Nanobody substitutions against an Acidobacteriota DUF1579 protein

The starting design is a nanobody that rests all three CDR loops on a patch of strands and loops in a DUF1579 domain-containing protein from Acidobacteriota. Every structure and outcome here is a prediction model's reading of the interface, with no laboratory measurement behind it.

Target sequence: MRRLRRTVILTTLCLSGMLWAQNAPVPLDGPKRIFHDDLLEQLAGKWRLSGTIMGRNAEHDVQAEWVLNHQFLRVHEKEIVPAKTDAVPYEAIVMIGYDNASERYVAHWMDVYGGRVSETLGYGRRAQDAVEFVFEYPDGPFRTTFRWLPDKKQWQWLMKTKNASGIWADFGSMTLFPVQ

Starting nanobody, numbered sequentially rather than by an antibody scheme: QVQLVESGGGLVQAGGSLRLACIASGRTLNDFVMAWFRQAPGKEREFVAAINWFNGVTYYGESVKGRFTISRDNAKNTVYLQMNRLKPEDTAVYFCAARRGYFATSVRPEDYDFWGQGTQVTVSS

In silico complex, binder last:
């Protein structure tokens, strides 16, 4: 009788342990699921950005790479400045991902203007050859569009902001040319 | 670099008006936020108003909202502060400041790289 009771207790404890493990919550999205996007795969690589930002000519080096187990596309851009200038070049790191909970593209735009407590994520949607993000900044909405030009193998980066009259105005218009 | 020169300060009776000007030189302001700060004796510098040069969007401190107006004249490279319905508590040295950037919501003095020498505003009761 005592040996049979011990065997039943051990069997019951094993079954209780297995029931607990079987009821463990399934992780939402899971860290093994990648962000797969055939349009943004075209942005990976090295680019020369050329165009106009805030009415001034702009030329940047741009490098985009998939990071964090292909969860984000990291876009690193840096202004090309003349030699012998003391000016701090513009520099940004933009993390582009997908928020599965809200079913939206997400962008976090970090740049040399730095560490505001009011940093705002951009949320967006995809069209066939473009992704548009809207950043709801305290001083007004900012729209950024990344458009792929398949025939040219180039990107357009188009930026708009609302002016004081509430009208959408061009902030920037740039083209990304591939760099070998 | 940017150099900033304020003018238009002086003595005014309570309820009166003054217009400050800040003339910028050294470079174009297209990628700048321009601001006014003030400092009363024994107090820290206080944010008054800012304007994004590119898009004209403005931002105001709560103590001046509805009474003060910031504006710009692109052709003159000049920022203005129109101060209406002045109160004795508006008495301060007013400073023009500038920073490179886009967003006018930078209210901290340490975010601004270029400063004028200041102009005294005195409001008598």
């Amino acid at each position: 009788m005592r040996r049979l009771r011990r065997t039943v207790i051990l069997t019951t404890l094993c079954l209780s342990g297995m029931l607990w493990a079987q009821n463990a919550p399934v992780p939402l999205d899971g860290p093994k699921r990648i962000f797969h996007d055939d349009l943004l795969e075209q942005l990976a690589g090295k680019w020369r950005l050329s165009g106009t930002i805030m009415g001034r000519n702009a030329e940047h080096d741009v490098q985009a790479e998939w990071v964090l187990n292909h969860q984000f596309l990291r876009v690193h851009e840096k202004e090309i400045v003349p030699a012998k200038t003391d000016a701090v070049p513009y520099e940004a790191i933009v993390m582009i991902g997908y928020d599965n909970a809200s079913e939206r593209y997400v962008a976090h735009w970090m740049d040399v203007y730095g560490g505001r407590v009011s940093e705002t994520l951009g949320y967006g949607r995809r069209a066939q050859d473009a992704v548009e993000f809207v950043f709801e900044y305290p001083d007004g909405p900012f729209r950024t569009t990344f458009r792929w030009l398949p025939d040219k193998k180039q990107w357009q980066w188009l930026m708009k902001t609302k002016n004081a009259s509430g009208i959408w105005a061009d902030f920037g218009s740039m083209t990304l040319f591939p760099v070998q | 670099q940017v150099q900033l020169v304020e003018s238009g300060g002086g003595l005014v009776q309570a309820g009166g008006s003054l217009r400050l000007a800040c003339i910028a030189s050294g470079r174009t302001l297209n990628d700048f936020v321009m601001a006014w700060f003030r400092q009363a004796p024994g107090k820290e510098r206080e944010f008054v108003a800012a304007i994004n040069w590119f898009n004209g969007v403005t931002y105001y401190g709560e103590s001046v909202k509805g009474r003060f107006t910031i504006s710009r004249d692109n052709a003159k490279n000049t920022v203005y502060l129109q101060m209406n319905r002045l109160k004795p508590e508006d008495t301060a040295v007013y400073f023009c400041a500038a920073r490179r950037g886009y967003f006018a919501t930078s209210v901290r003095p340490e975010d601004y790289d270029f400063w004028g020498q200041g102009t005294q505003v005195t409001v008598s009761s």

In CDR1, D31 forms a salt bridge with target R56. In CDR2, F54 lies against target M54, D170 and F171, while N55 makes a backbone hydrogen bond with target A164. In CDR3, R100 pairs with target E79, Y102 sits on target F142, T161 and F171, F103 leans on target Y137 and D139, and the A104 backbone hydrogen-bonds to that same aspartate. This design is the first incumbent, and all substitutions are in the nanobody.

Round 1 tries F54G+R100F+T105Y, which underperforms the incumbent badly in silico. The variant has no reliable placement on the target. Glycine removes the ring covering target M54 and F171, and phenylalanine cannot replace arginine's salt bridge to target E79. Either loss could matter, and the effect of enlarging the lightly engaged T105 cannot be separated out.

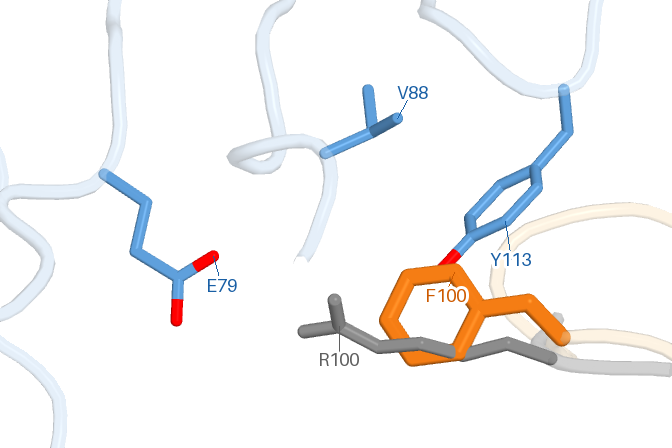
R100F near target E79, V88 and Y113, overlaid on the earlier pose, with the old side chain gray, the new one orange and target residues blue. Here and below, any dashes link polar atoms that lie close in one sampled model; the text counts only contacts that most of the models share.

In round 2, N55Y alone underperforms. The asparagine lay against target N163, beside the backbone bond to A164. With tyrosine the model settles on no clear pose, so contacts cannot explain why the larger side chain fares poorly in this setting.

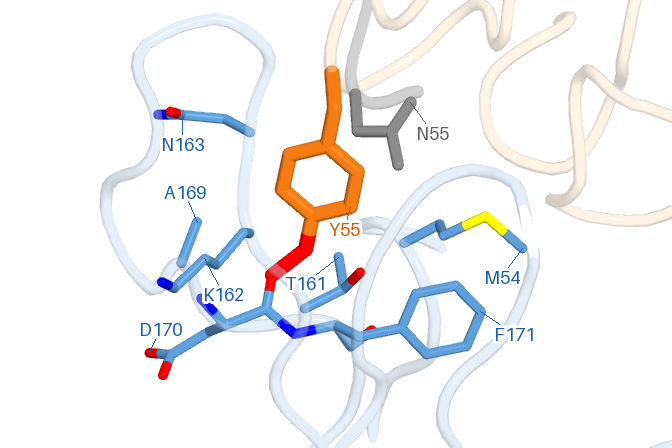
N55Y among target T161, N163, A169, D170 and F171.

R27A+R100G+F103E, in round 3, underperforms by a wide margin. Alanine removes a positive charge near target R56, which ought to help, but no convincing pose emerges. R100's pairing is gone, and glutamate replaces a ring beside the acidic target D139, a plausible source of repulsion.

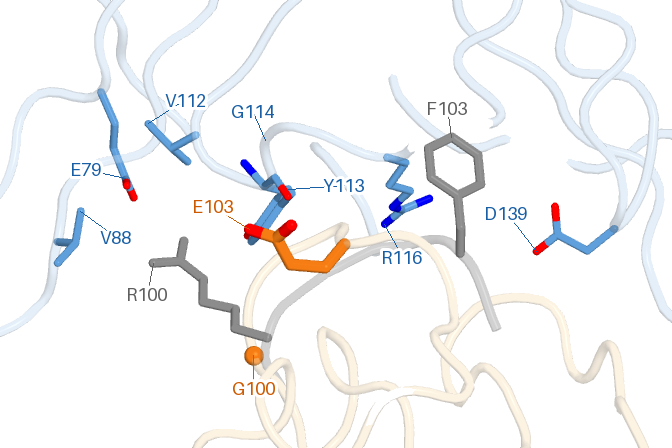
F103E and R100G, overlaid on the earlier pose, near target E79, Y113 and D139.

Round 4 brings R27I+Y102T+A104G and also underperforms, with an uncertain pose. Threonine is probably too short to span target F142, T161 and F171. Glycine could still make the backbone bond to target D139, but may loosen the loop.

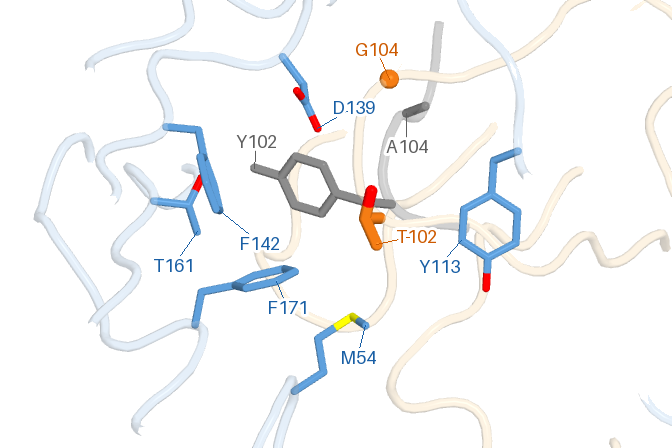
Y102T and A104G with target D139, F142, T161 and F171.

The variant in round 5, D31H+R100L+G101R, underperforms too. It gives up the charges behind the salt bridges to target R56 and E79, and adds bulk where glycine just grazed target Y113. Without a dependable pose, these remain only suspects.

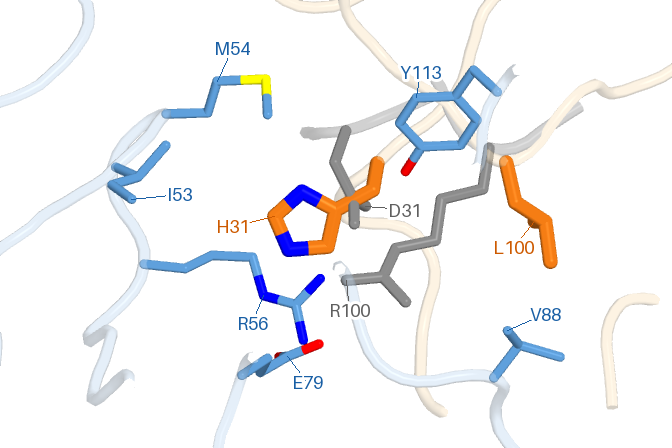
D31H and R100L, overlaid on the earlier pose, near target R56, E79 and Y113.

Round 6 tests D31N+R99G+T105E, which underperforms in silico and leaves the docking unresolved. Asparagine keeps aspartate's shape but lacks the charge that suits target R56. R99 only brushed target Y113, though it may support the loop, and glutamate at 105 would put another acid near target D139.

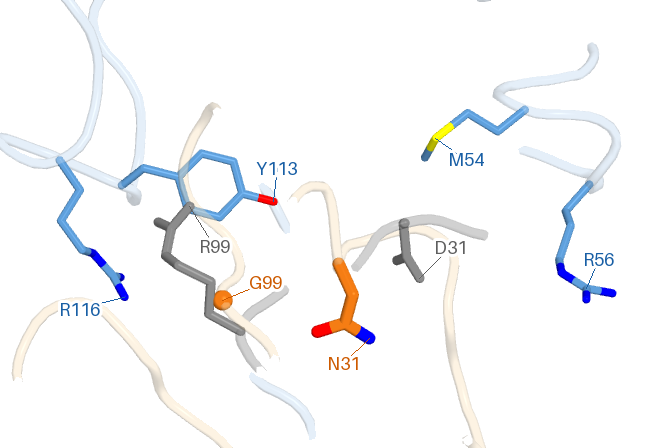
D31N and R99G with target M54, R56, Y113 and R116.

With G101R+Y102E+F103W, round 7 underperforms heavily. The model cannot place the nanobody with confidence. A charge is a poor chemical match for target F142 and F171, and larger residues on both sides of it may crowd the loop.

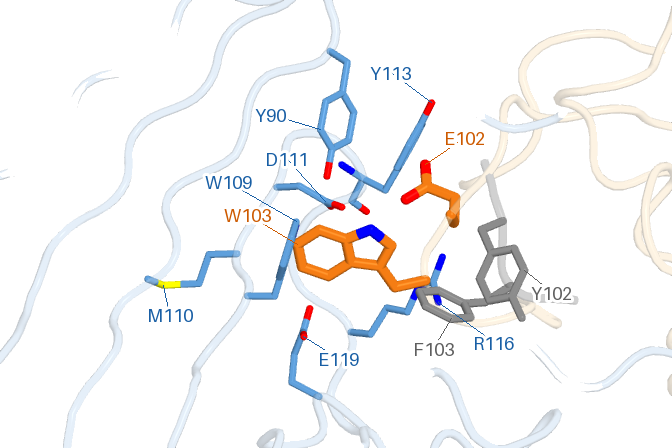
F103W and Y102E, overlaid on the earlier pose, near target W109, D111, Y113 and R116.

In round 8, Y102F performs about level with the incumbent and is not kept. The ring still covers target F142, T161 and F171, losing only the hydrogen bond to T161. The hydroxyl therefore looks dispensable.

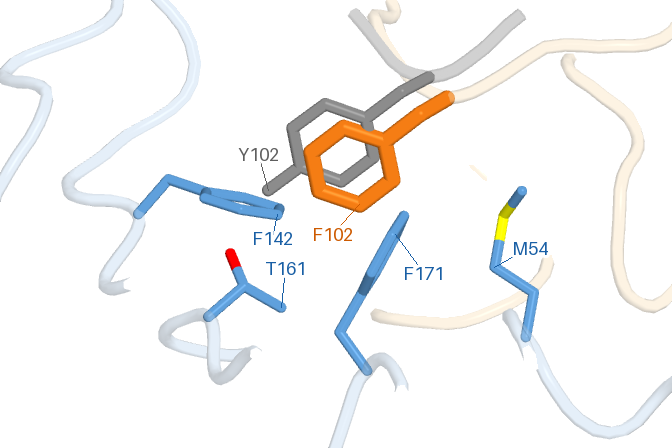
Y102F against target M54, F142, T161 and F171.

Round 9 combines R100P+Y102L+F103Y, and the variant underperforms. Proline removes the charge at 100 and constrains the backbone, leucine lacks the flat face of the ring at 102, and 103 gains a hydroxyl. No trustworthy pose is available to distinguish their effects.

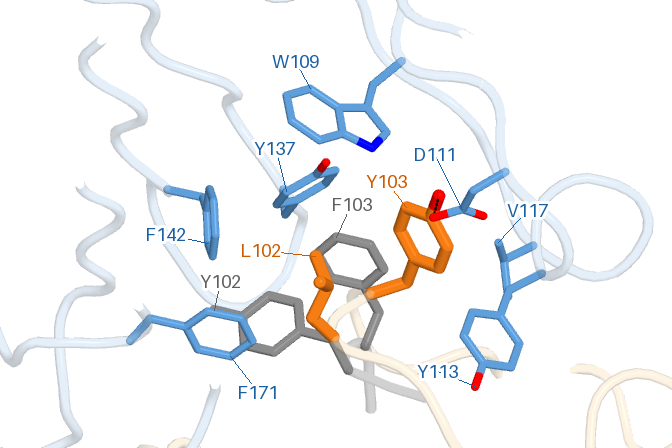
F103Y and Y102L with target Y113, V117, Y137, F142 and F171.

R27W+N55E+S106Q underperforms severely in round 10, again without a settled pose. R27 sat near the like charge of target R56 and S106 had no consistent partner, so the old contacts explain little. Glutamate at 55 may be unwelcome on the largely uncharged surface around target N163.

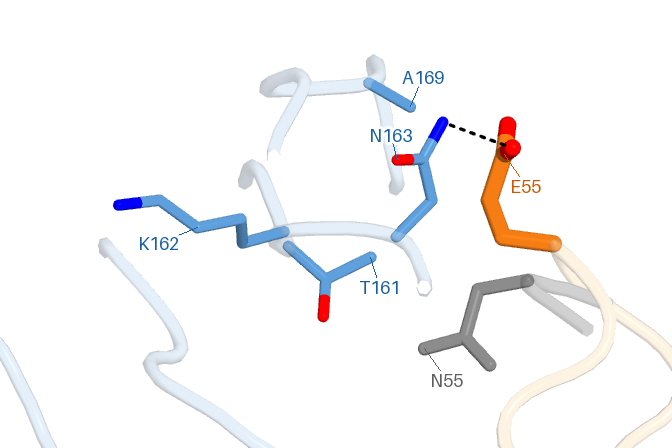
N55E beside target T161, K162, N163 and A169.

Round 11 tries Y102F+T105Y+S106L, which outperforms the incumbent in silico and replaces it. Where threonine skimmed target P138 and D139, Y105 packs against both and reaches R116, V117 and Y137. L106 now meets target Y113, R116 and V117. F102 keeps its ring contacts and adds target M54, N55 gains a hydrogen bond to target T161, and F103 leaves target D139. Since Y102F alone was neutral, the gain probably comes from covering more surface at 105 and 106, although neither is tested alone.

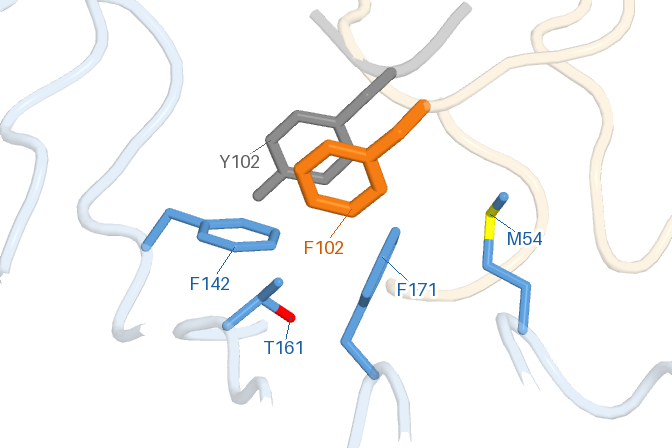
Y102F over target M54, F142, T161 and F171.

In round 12, F54R+R100N+F103V underperforms the new incumbent by a long way, and the pose becomes uncertain. Arginine puts a charge against target M54 and F171, asparagine cannot form the salt bridge to target E79, and valine offers less surface to target V117 and Y137.

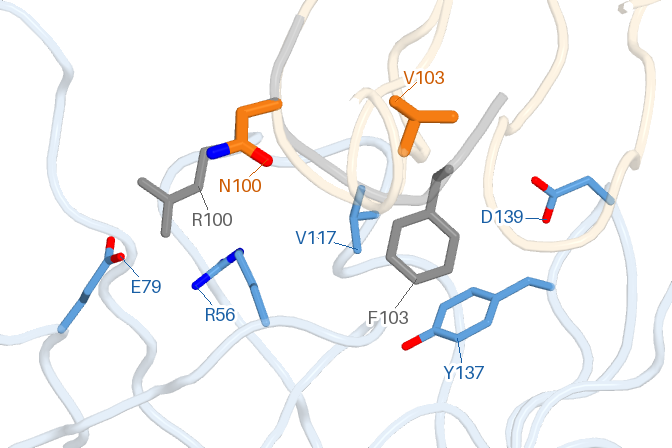
F103V and R100N, overlaid on the earlier pose, near target E79, V117 and Y137.

Round 13 introduces F54L+N55Y+T58S, outperforms, and is carried forward. L54 touches only target M54, giving up D170 and F171. Y55 spreads across target T161, N163, A169 and F171, keeps the backbone bond to A164, and trades the hydrogen bond to T161 for one to the D170 backbone. N55Y underperformed in round 2, so context matters: the smaller residue at 54 may leave room for the ring, though CDR3 has also changed since then. S58 merely grazes target D139. R100's salt bridge to target E79 disappears, so that pairing appears not to be essential.

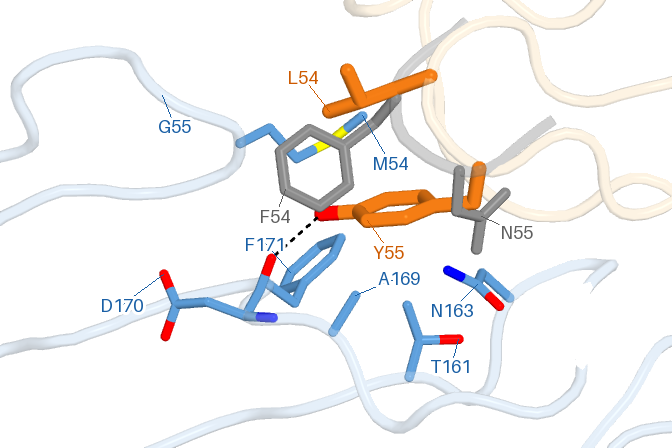
N55Y and F54L with target M54, T161, N163, A169, D170 and F171.

V57N, the single substitution of round 14, outperforms in silico and becomes the incumbent. Asparagine keeps valine's contacts with target D139 and N163 and adds hydrogen bonds to the backbones of target D139 and K162. Nearby, Y59 gains a hydrogen bond to target R116. An amide seems to suit this spot because it can engage backbone groups that valine could only cover.

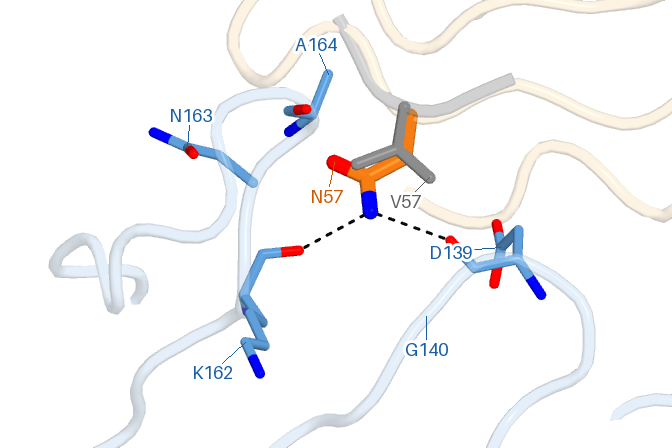
V57N among target D139, G140, K162, N163 and A164.

In round 15, R27E+Y55V+F102M underperforms sharply and is dropped. E27 makes only glancing contact with target R56. Of tyrosine's partners, V55 retains just target T161, with neither hydrogen bond. M102 still touches target F142 and F171 but loses T161, and Y59's bond to target R116 goes too. A few new contacts elsewhere do not compensate, and losing both rings over target F171 is the likeliest cause.

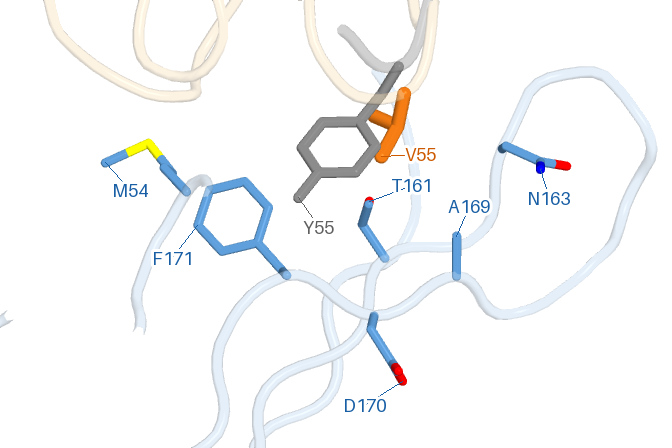
Y55V with target M54, T161, N163, A169, D170 and F171.

The best design overall is that of round 14, carrying F54L+N55Y+V57N+T58S+Y102F+T105Y+S106L. It far outperforms the start in silico, though its predicted interface is only moderately confident.

Final sequence: QVQLVESGGGLVQAGGSLRLACIASGRTLNDFVMAWFRQAPGKEREFVAAINWLYGNSYYGESVKGRFTISRDNAKNTVYLQMNRLKPEDTAVYFCAARRGFFAYLVRPEDYDFWGQGTQVTVSS

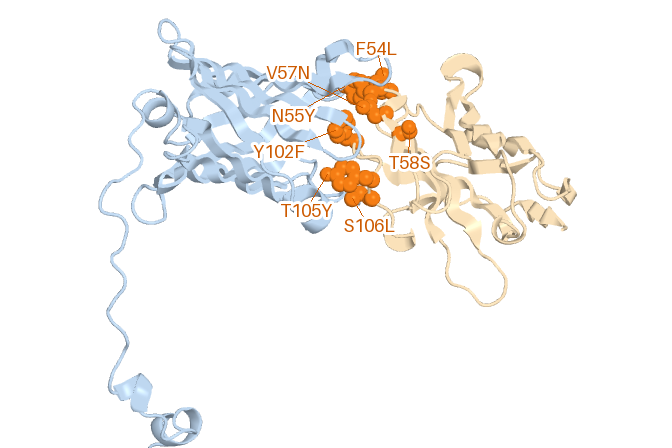
The final complex, with the target pale blue, the nanobody pale orange and side chains that differ from the start as orange spheres.

For this target, the predictions favor aromatic cover on two neighboring patches. Around target F142, T161 and F171, they favor phenylalanine or tyrosine at nanobody position 102, plus tyrosine at 55, which succeeded only in designs with leucine at 54. Across target Y113, V117, Y137 and P138, they favor F103, Y105 and the hydrophobic L106. Polar contacts hold the edges: N57 bonds to the target backbone, A104 to target D139 and Y59 to target R116, while D31 pairs with target R56.

The changes to avoid are shrinking or charging the rings at 55, 102 and 103, and neutralizing D31, though that evidence comes from combined substitutions. R100 is unresolved: every variant replacing it underperformed, always with other changes, yet in the final model it has lost its salt bridge and sits near the like charge of target R56.